The target was a DUF4926 domain-containing protein from Mycobacteriales.

Target sequence: MSEQEAMFREYEVVVLARDLPAEGLTAGCIGTIVYVYGDDHTYEVEFIDADGTTIAVATVAADDIRPAIRGREPGR

Starting nanobody, numbered sequentially rather than by an antibody convention: QVQLVESGGGLVQAGGSLRLSCAASGSTSSSFRMGWYRQAPGKQRELVAAILRSGSTNYADSVKGRFTISRDNAKNTVYLQMNSLKPGDTAVYYCNLLLALTGGYGEYWGQGTQVTVSS

Folding the sequences together gives this model.
Amino acid sequence: MSEQEAMFREYEVVVLARDLPAEGLTAGCIGTIVYVYGDDHTYEVEFIDADGTTIAVATVAADDIRPAIRGREPGR
Amino acid sequence: QVQLVESGGGLVQAGGSLRLSCAASGSTSSSFRMGWYRQAPGKQRELVAAILRSGSTNYADSVKGRFTISRDNAKNTVYLQMNSLKPGDTAVYYCNLLLALTGGYGEYWGQGTQVTVSS
């Protein structure tokens, strides 16, 4: 089965699927993709803490991240 | 709870400029991304520009070099400076804000402001 197109797009919100100790990041940290490398499997992600403050900008592989869960939207 | 209020839309001649503002109020302390989307009649809503709390910016290709997004963190306000406007920029422009939440994020939208560019 051939590899698909890029799994994630620029400015998509993602969650770290595993710890990245060299970067000081733990699984569950959310971030925003700021760049998609040409191989479509490598991403630059700006990770934030629970207060929305940037912790790190790290290069990660597609397998290191998953789509983030959008919380309950306002409305009925 | 977050409310977003857009302003600055209107009617302008092609080649002109407008500056949109979006003021965020409520529980905004964990905001990490604000931005602008637009929707023309019969078209899908599209990203125009976004800015992260860090200052990182992203623009749709169709507006690069003409539009500039900026943020005033003290006022919880994002701005879109729109220069060299074209009739194809005509749309309702919506402010968007993302908040950090445990294990995810919250997303909020403004009511929209109309921008009309006449030829």

All structures and binding outcomes described here were predicted by computation, and none was measured.

## Trial 1: position 52

The starting nanobody served as the first template, the design against which variants were compared. The substitution p.Leu52Tyr replaced a CDR2 leucine that rested against target Tyr11, Thr32 and Glu46. This variant scored far below the template, and no reliable binding arrangement emerged. The long, rigid ring of tyrosine may not have fitted the space that leucine occupied.

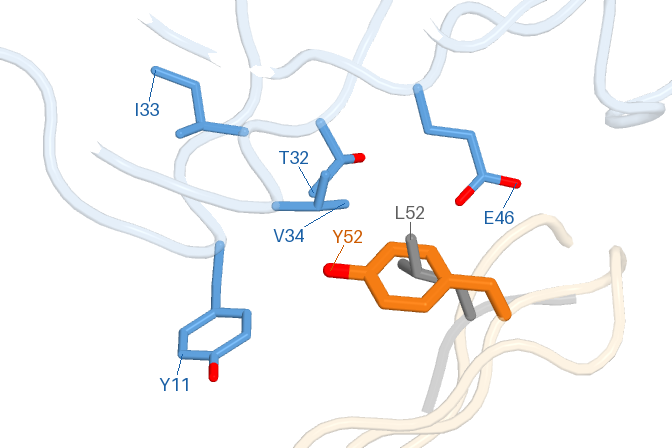
The p.Leu52Tyr site, with the old side chain in gray, the new one in orange, and target residues including Tyr11, Thr32 and Glu46 in blue. These views use one predicted model apiece and draw its polar contacts as dashes; the text counts only contacts that most of the models share.

## Trial 2: positions 32 and 100

In p.Phe32Asn/p.Ala100Ile, the CDR1 phenylalanine had lain on target Val13, Ile30 and Ile48, while the CDR3 alanine only grazed target residues 48 to 50 and Gly52. The pair scored far below the template and could not be placed confidently on the target. A small polar amide would cover that hydrophobic patch poorly, although crowding by Ile100 could also have contributed.

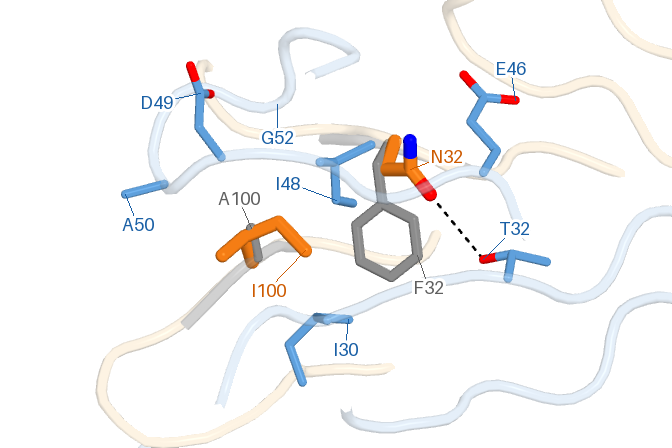
The p.Phe32Asn/p.Ala100Ile sites near target Ile30, Ile48 and Ala50.

## Trial 3: position 58

Asn58 in CDR2 hydrogen-bonded to target Glu10 and leaned on Tyr11 before p.Asn58Gly removed its side chain. Scoring above the template, this variant took its place. Gly58 scarcely reached Tyr11, and binder Ser56 lost its backbone hydrogen bond to that residue. These losses did not explain the gain, though glycine may have relieved local strain.

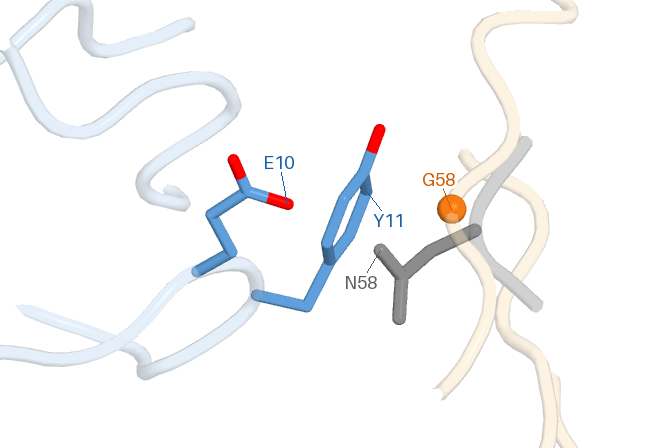
The p.Asn58Gly site beside target Glu10 and Tyr11.

## Trial 4: position 30

The substitution p.Ser30Asn enlarged a CDR1 serine that sat against target Asp51. The variant scored level with the template and was not retained. Asn30 kept the contact and added a hydrogen bond to the backbone of target Ala50. Such a bond may do little more than replace one made with water.

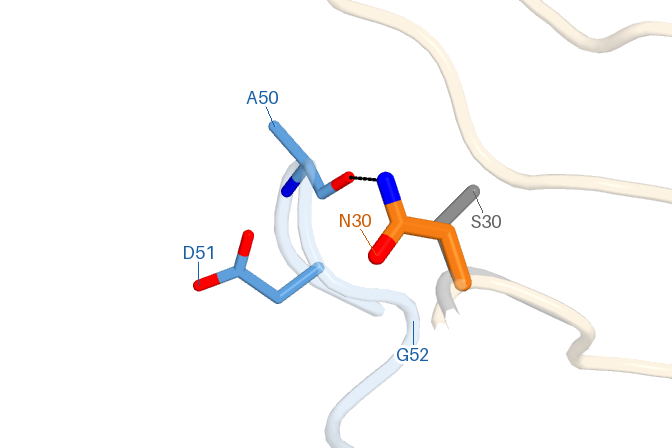
The p.Ser30Asn site with target Ala50, Asp51 and Gly52.

## Trial 5: positions 104 and 107

Two CDR3 residues changed in p.Gly104Pro/p.Glu107Val. The glycine had brushed target Ile30, Ile69 and Gly71, and the glutamate had formed a salt bridge with target Arg70. Together the substitutions scored far below the template.

The nanobody shifted, bringing Pro104 onto target Ala50 and Val107 onto Ile30 and Ala68, while binder Leu52 left target Thr32 and Glu46. Either the missing charge pair or the backbone restriction imposed by proline could have unsettled the original arrangement.

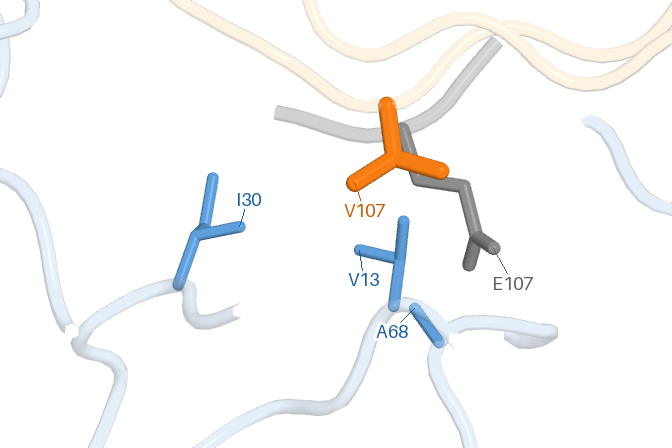
The p.Glu107Val site near target Val13, Ile30 and Ala68, with the template overlaid on the variant's pose.

## Trial 6: position 57

Next came p.Thr57Met, at a CDR2 residue whose backbone hydrogen-bonded to target Tyr11. It scored about the same as the template, which was kept. Met57 made the same bond, and because that bond came from the main chain, the side chain probably mattered little.

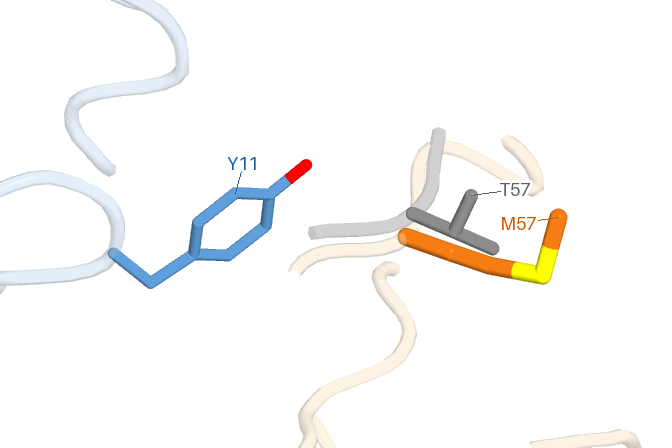
The p.Thr57Met site next to target Tyr11.

## Trial 7: positions 98 and 100

The pair p.Leu98Met/p.Ala100Phe altered a CDR3 leucine that was only just in reach of target Val13 and an alanine that touched target Ala50. The result scored below the template. Met98 nevertheless settled on Val13, Phe100 spread across target Ile30, Ile48, Asp49 and Ala50, and binder Leu101 reached Gly71. The wider contact may have come at the cost of crowding, but neither substitution was tested alone.

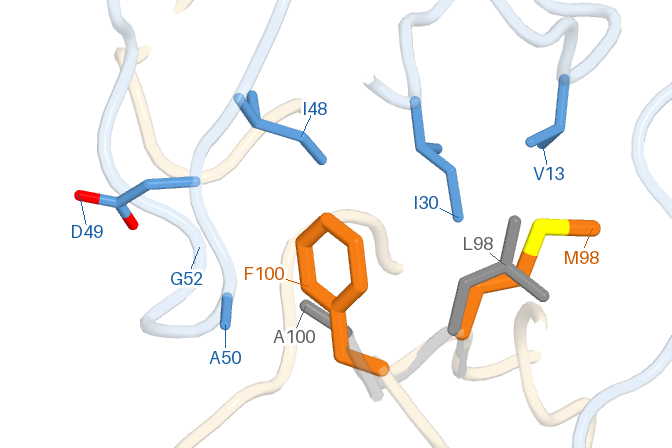
The p.Leu98Met/p.Ala100Phe sites among target Val13, Ile30, Ile48 and Ala50.

## Trial 8: positions 98 and 104

In p.Leu98Asn/p.Gly104Ile, both original CDR3 residues made only glancing contact, Leu98 with target Val13 and Gly104 with Ile30, Ile69 and Gly71. This combination scored above the template and was carried forward. Asn98 remained marginal to the interface, whereas Ile104 lay against target Ile69. Added hydrophobic contact and a stiffer loop were plausible benefits, although the effect of Asn98 could not be separated from them.

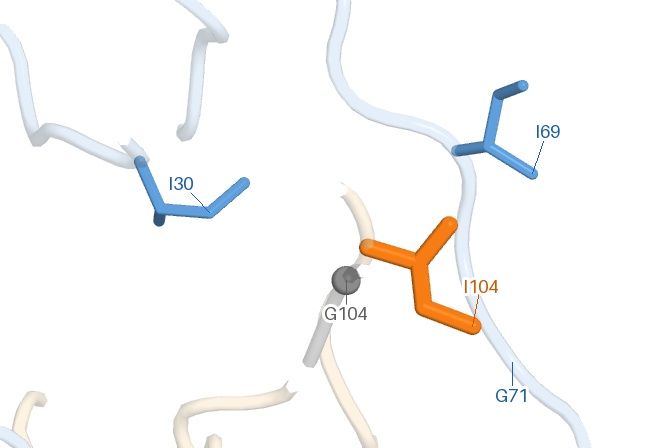
The p.Gly104Ile site beside target Ile30, Ile69 and Gly71.

## Trial 9: positions 30 and 32

The CDR1 substitutions p.Ser30Arg/p.Phe32Val replaced the serine next to target Asp51 and the phenylalanine covering Val13, Ile30 and Ile48. They scored far below the template. Arg30 hydrogen-bonded to the backbone of target Ala50 without forming a salt bridge to Asp51. Val32 retained Ile30 and Ile48 but no longer reached Val13, and binder Arg53 rearranged its contacts. As in trial 2, losing the aromatic ring was a likely, though not isolated, cause.

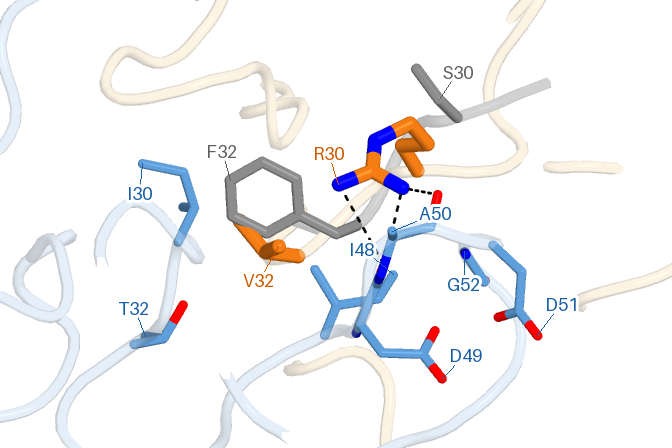
The p.Ser30Arg/p.Phe32Val sites with target Ile30, Ile48, Ala50 and Asp51.

## Trial 10: positions 33 and 58

The variant p.Arg33Lys/p.Gly58Asn changed a CDR1 arginine that hydrogen-bonded to the backbone of target Tyr11, together with the glycine lying just within reach of Tyr11. It scored below the template. Lys33 preserved the backbone bond, Asn58 regained its contacts with Glu10 and Tyr11, and binder Ser56 recovered its bond to Tyr11. Since this reversed the favorable change of trial 3, Asn58 might account for the decline, leaving the effect of lysine uncertain.

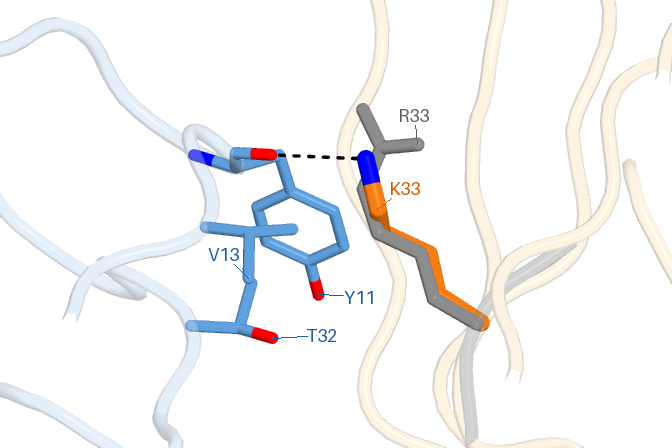
The p.Arg33Lys site near target Tyr11, Val13 and Thr32.

## Trial 11: position 107

With p.Glu107Tyr, a neutral aromatic residue replaced the CDR3 glutamate that lay along target Arg70 and paired with its charge. The variant scored far below the template, and its position on the target was uncertain. Tyrosine can stack against arginine, but this single substitution suggested that the site needed the negative charge.

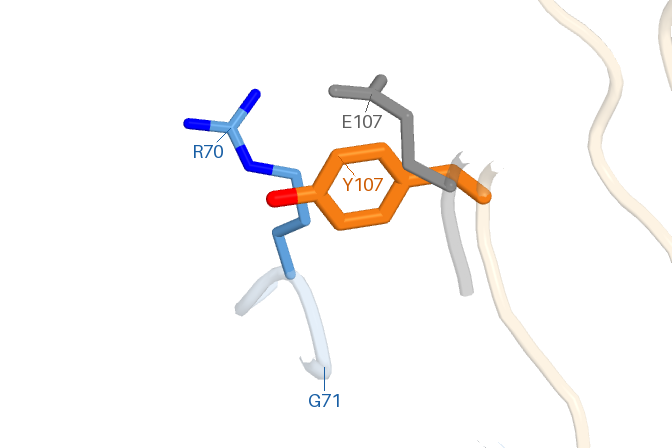
The p.Glu107Tyr site by target Arg70 and Gly71, with the variant overlaid on the template's pose.

## Trial 12: positions 30 and 56

Two serines were exchanged in p.Ser30Leu/p.Ser56Glu. The first had touched target Asp51, and the second, in CDR2, had skirted Tyr11, Val34 and Glu46. The design scored far below the template.

Leu30 found no lasting contact, while Glu56 rested on Tyr11 and hydrogen-bonded to it. The nanobody moved, and CDR3 lost both the Ile104 contact and the Tyr105 backbone bond with target Ile69, as well as its salt bridge to Arg70. Repulsion between Glu56 and target Glu46 may have driven the shift, though Leu30 could have shared responsibility.

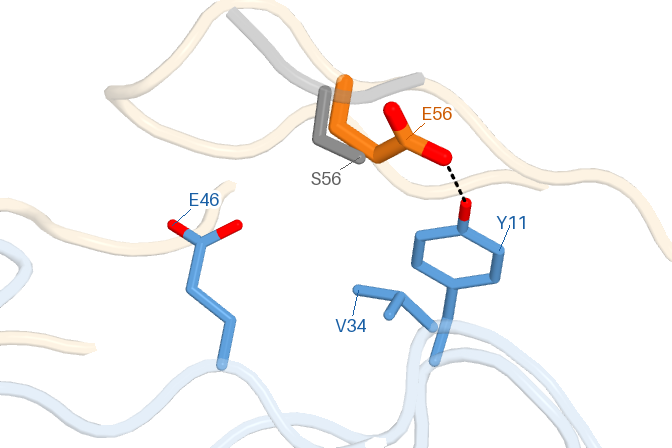
The p.Ser56Glu site with target Tyr11, Val34 and Glu46.

## Trial 13: positions 31 and 108

In p.Ser31Leu/p.Tyr108Glu, the CDR1 serine had hardly met target Gly52, and the CDR3 tyrosine had rested on Pro74. The pair scored on a par with the template and was set aside. Leu31 made no consistent contact, and Glu108 still lay on Pro74. Unless their effects cancelled, neither original side chain appeared essential.

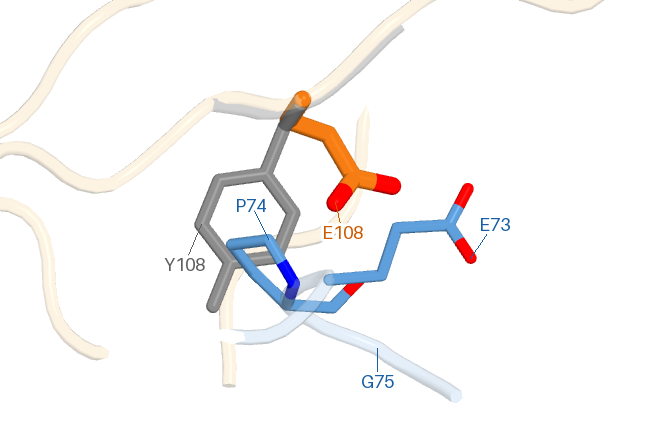
The p.Tyr108Glu site beside target Glu73, Pro74 and Gly75.

## Trial 14: position 108

The tyrosine on target Pro74 was next replaced alone, by p.Tyr108Lys. This scored below the template. Lys108 gave up Pro74 for a salt bridge with target Glu73. Because both tyrosine and glutamate had stayed on the proline, that contact may have been worth more than a charge pair with a probably flexible stretch near the end of the target chain.

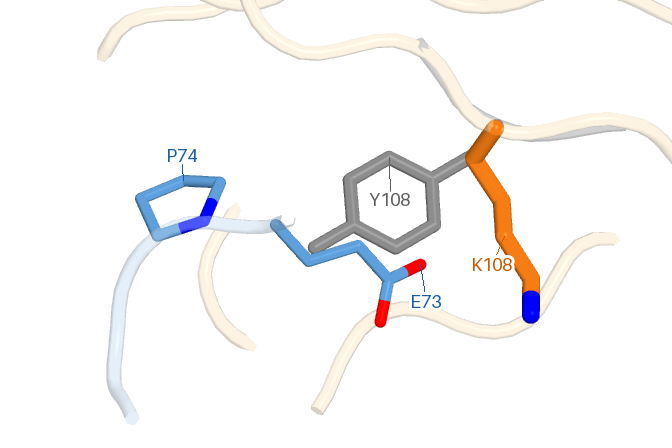
The p.Tyr108Lys site with target Glu73 and Pro74.

## Trial 15: positions 52 and 56

The CDR2 pair p.Leu52Phe/p.Ser56Pro altered the leucine seated on target Tyr11, Thr32 and Glu46 and the serine lightly touching Tyr11, Val34 and Glu46. It scored far below the template. Phe52 kept Tyr11 and Thr32 but traded Glu46 for Val34, and Pro56 held no stable contact. Binder Leu47 reached Tyr11, yet binder Ala50 and Thr57 lost their hold on it. A bulky ring, a constraining proline or both probably distorted the loop.

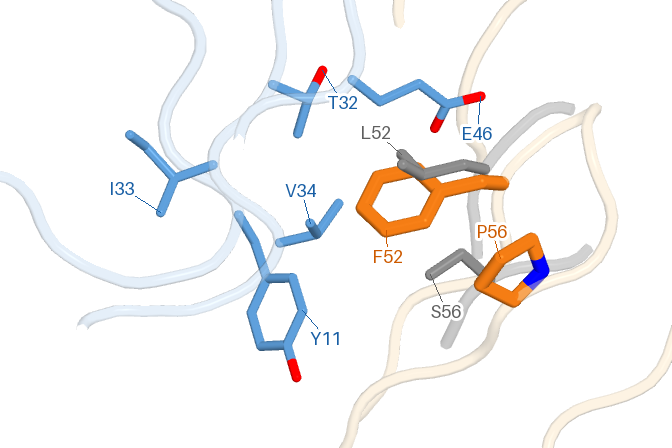
The p.Leu52Phe/p.Ser56Pro sites among target Tyr11, Thr32, Val34 and Glu46.

## Trial 16: positions 104 and 107

The variant p.Ile104Leu/p.Glu107Arg changed the CDR3 residues that lay on target Ile69 and formed the salt bridge with Arg70, respectively. Here the design scored far below the template. Leu104 kept Ile69 and also met Gly71, but Arg107 placed a positive charge next to Arg70. Turning attraction into repulsion was the likelier cause, in keeping with trial 11.

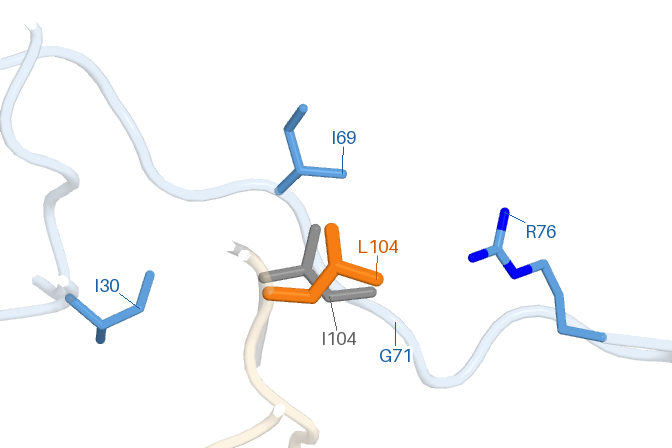
The p.Ile104Leu site near target Ile30, Ile69 and Gly71.

## Trial 17: positions 33 and 56

In p.Arg33Met/p.Ser56Arg, the CDR1 arginine had hydrogen-bonded to the backbone of target Tyr11, and the CDR2 serine had made faint contact with Tyr11, Val34 and Glu46. The pair scored above the template and became the new one.

Met33 nestled against Tyr11 and Thr32, while Arg56 lay along Val34 and formed a salt bridge with Glu46. Binder Leu47 also reached Tyr11, although Phe32 left target Ile30 and Tyr108 left Pro74. Both the nonpolar packing and the complementary charge could have helped, and their shares remained unresolved.

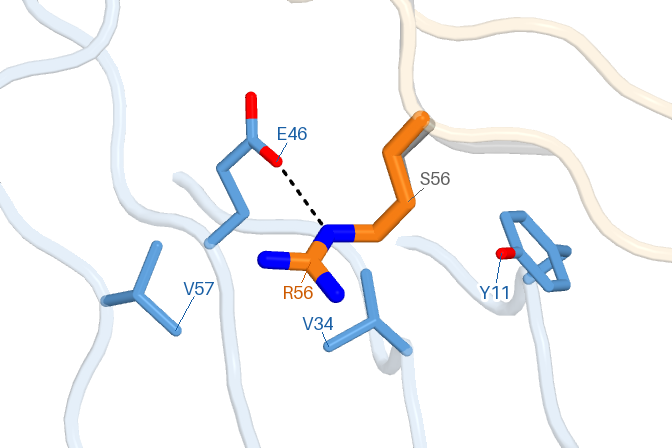
The p.Ser56Arg site with target Tyr11, Val34 and Glu46.

## Trial 18: position 33

The substitution p.Met33Ile replaced the methionine resting on target Tyr11 and Thr32. Isoleucine scored below the template and only skimmed those residues. Hydrophobicity alone therefore seemed insufficient, and the shorter, branched side chain probably lacked the reach and flexibility of methionine.

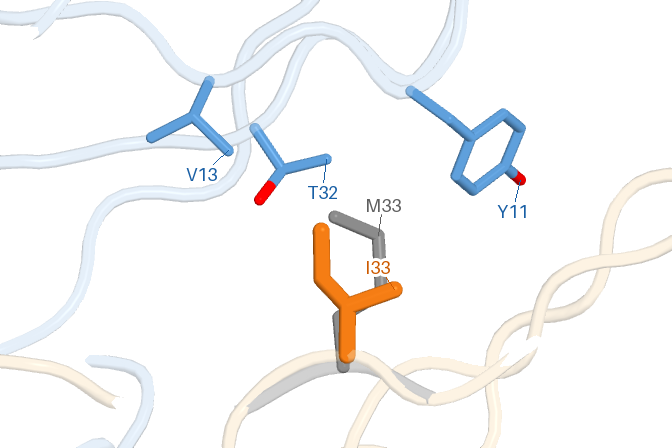
The p.Met33Ile site by target Tyr11, Val13 and Thr32.

## Trial 19: positions 52 and 58

In p.Leu52Ile/p.Gly58Glu, the CDR2 leucine had packed against target Tyr11, Thr32 and Glu46, while the glycine lay at the fringe of Tyr11. The variant scored far below the template, with no dependable model of the complex. Isoleucine branches closer to the backbone and may have fitted poorly, while Glu58 may have been repelled by target Glu10. The two explanations could not be distinguished.

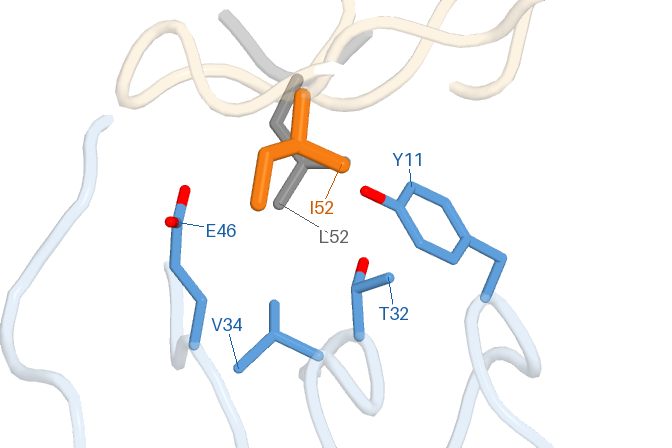
The p.Leu52Ile site among target Tyr11, Thr32, Val34 and Glu46.

## The resulting design and the preferences of the target

The best design came from trial 17 and carried p.Arg33Met/p.Ser56Arg/p.Asn58Gly/p.Leu98Asn/p.Gly104Ile. It scored far above the starting nanobody, and its interface was predicted with confidence.

Final sequence: QVQLVESGGGLVQAGGSLRLSCAASGSTSSSFMMGWYRQAPGKQRELVAAILRSGRTGYADSVKGRFTISRDNAKNTVYLQMNSLKPGDTAVYYCNLNLALTGIYGEYWGQGTQVTVSS

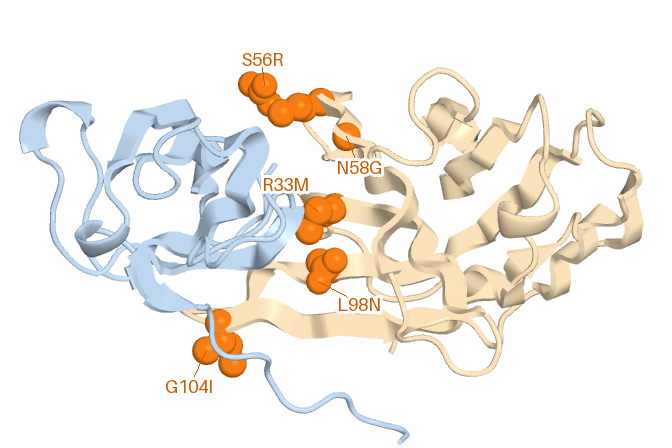
The whole final complex, with the target in pale blue, the binder in pale orange and the side chains that differ from the start as orange spheres.

Around target Tyr11 and Thr32, the predictions favored leucine at binder position 52 and the long, flexible methionine at 33, with glycine preferred to asparagine at 58. Every variant lacking Leu52 scored far below its template, though only tyrosine was tested alone. Arg56 complemented target Glu46, and Phe32 covered the hydrophobic surface at Val13 and Ile48, although the evidence for both came from paired substitutions.

In CDR3, the predictions favored a negative charge at 107 opposite target Arg70, and the combination of Asn98 with a hydrophobic Ile104 against Ile69. Tyr105, which was never varied, lay on target Val13 and residues 68 to 70 and made backbone hydrogen bonds with Ile69 and Gly71. Position 57 accepted methionine, and position 30 accepted asparagine.

The predictions argued against aromatic rings at 52, smaller residues at 32, isoleucine at 33, lysine at 108 and any loss of the charge at 107. Less directly, they disfavored bulk at 100, proline at 56 or 104, and acidic residues near target Glu10 or Glu46. Additional hydrogen bonds or salt bridges did not reliably improve predicted binding, and appeared useful only where the surrounding fit was preserved.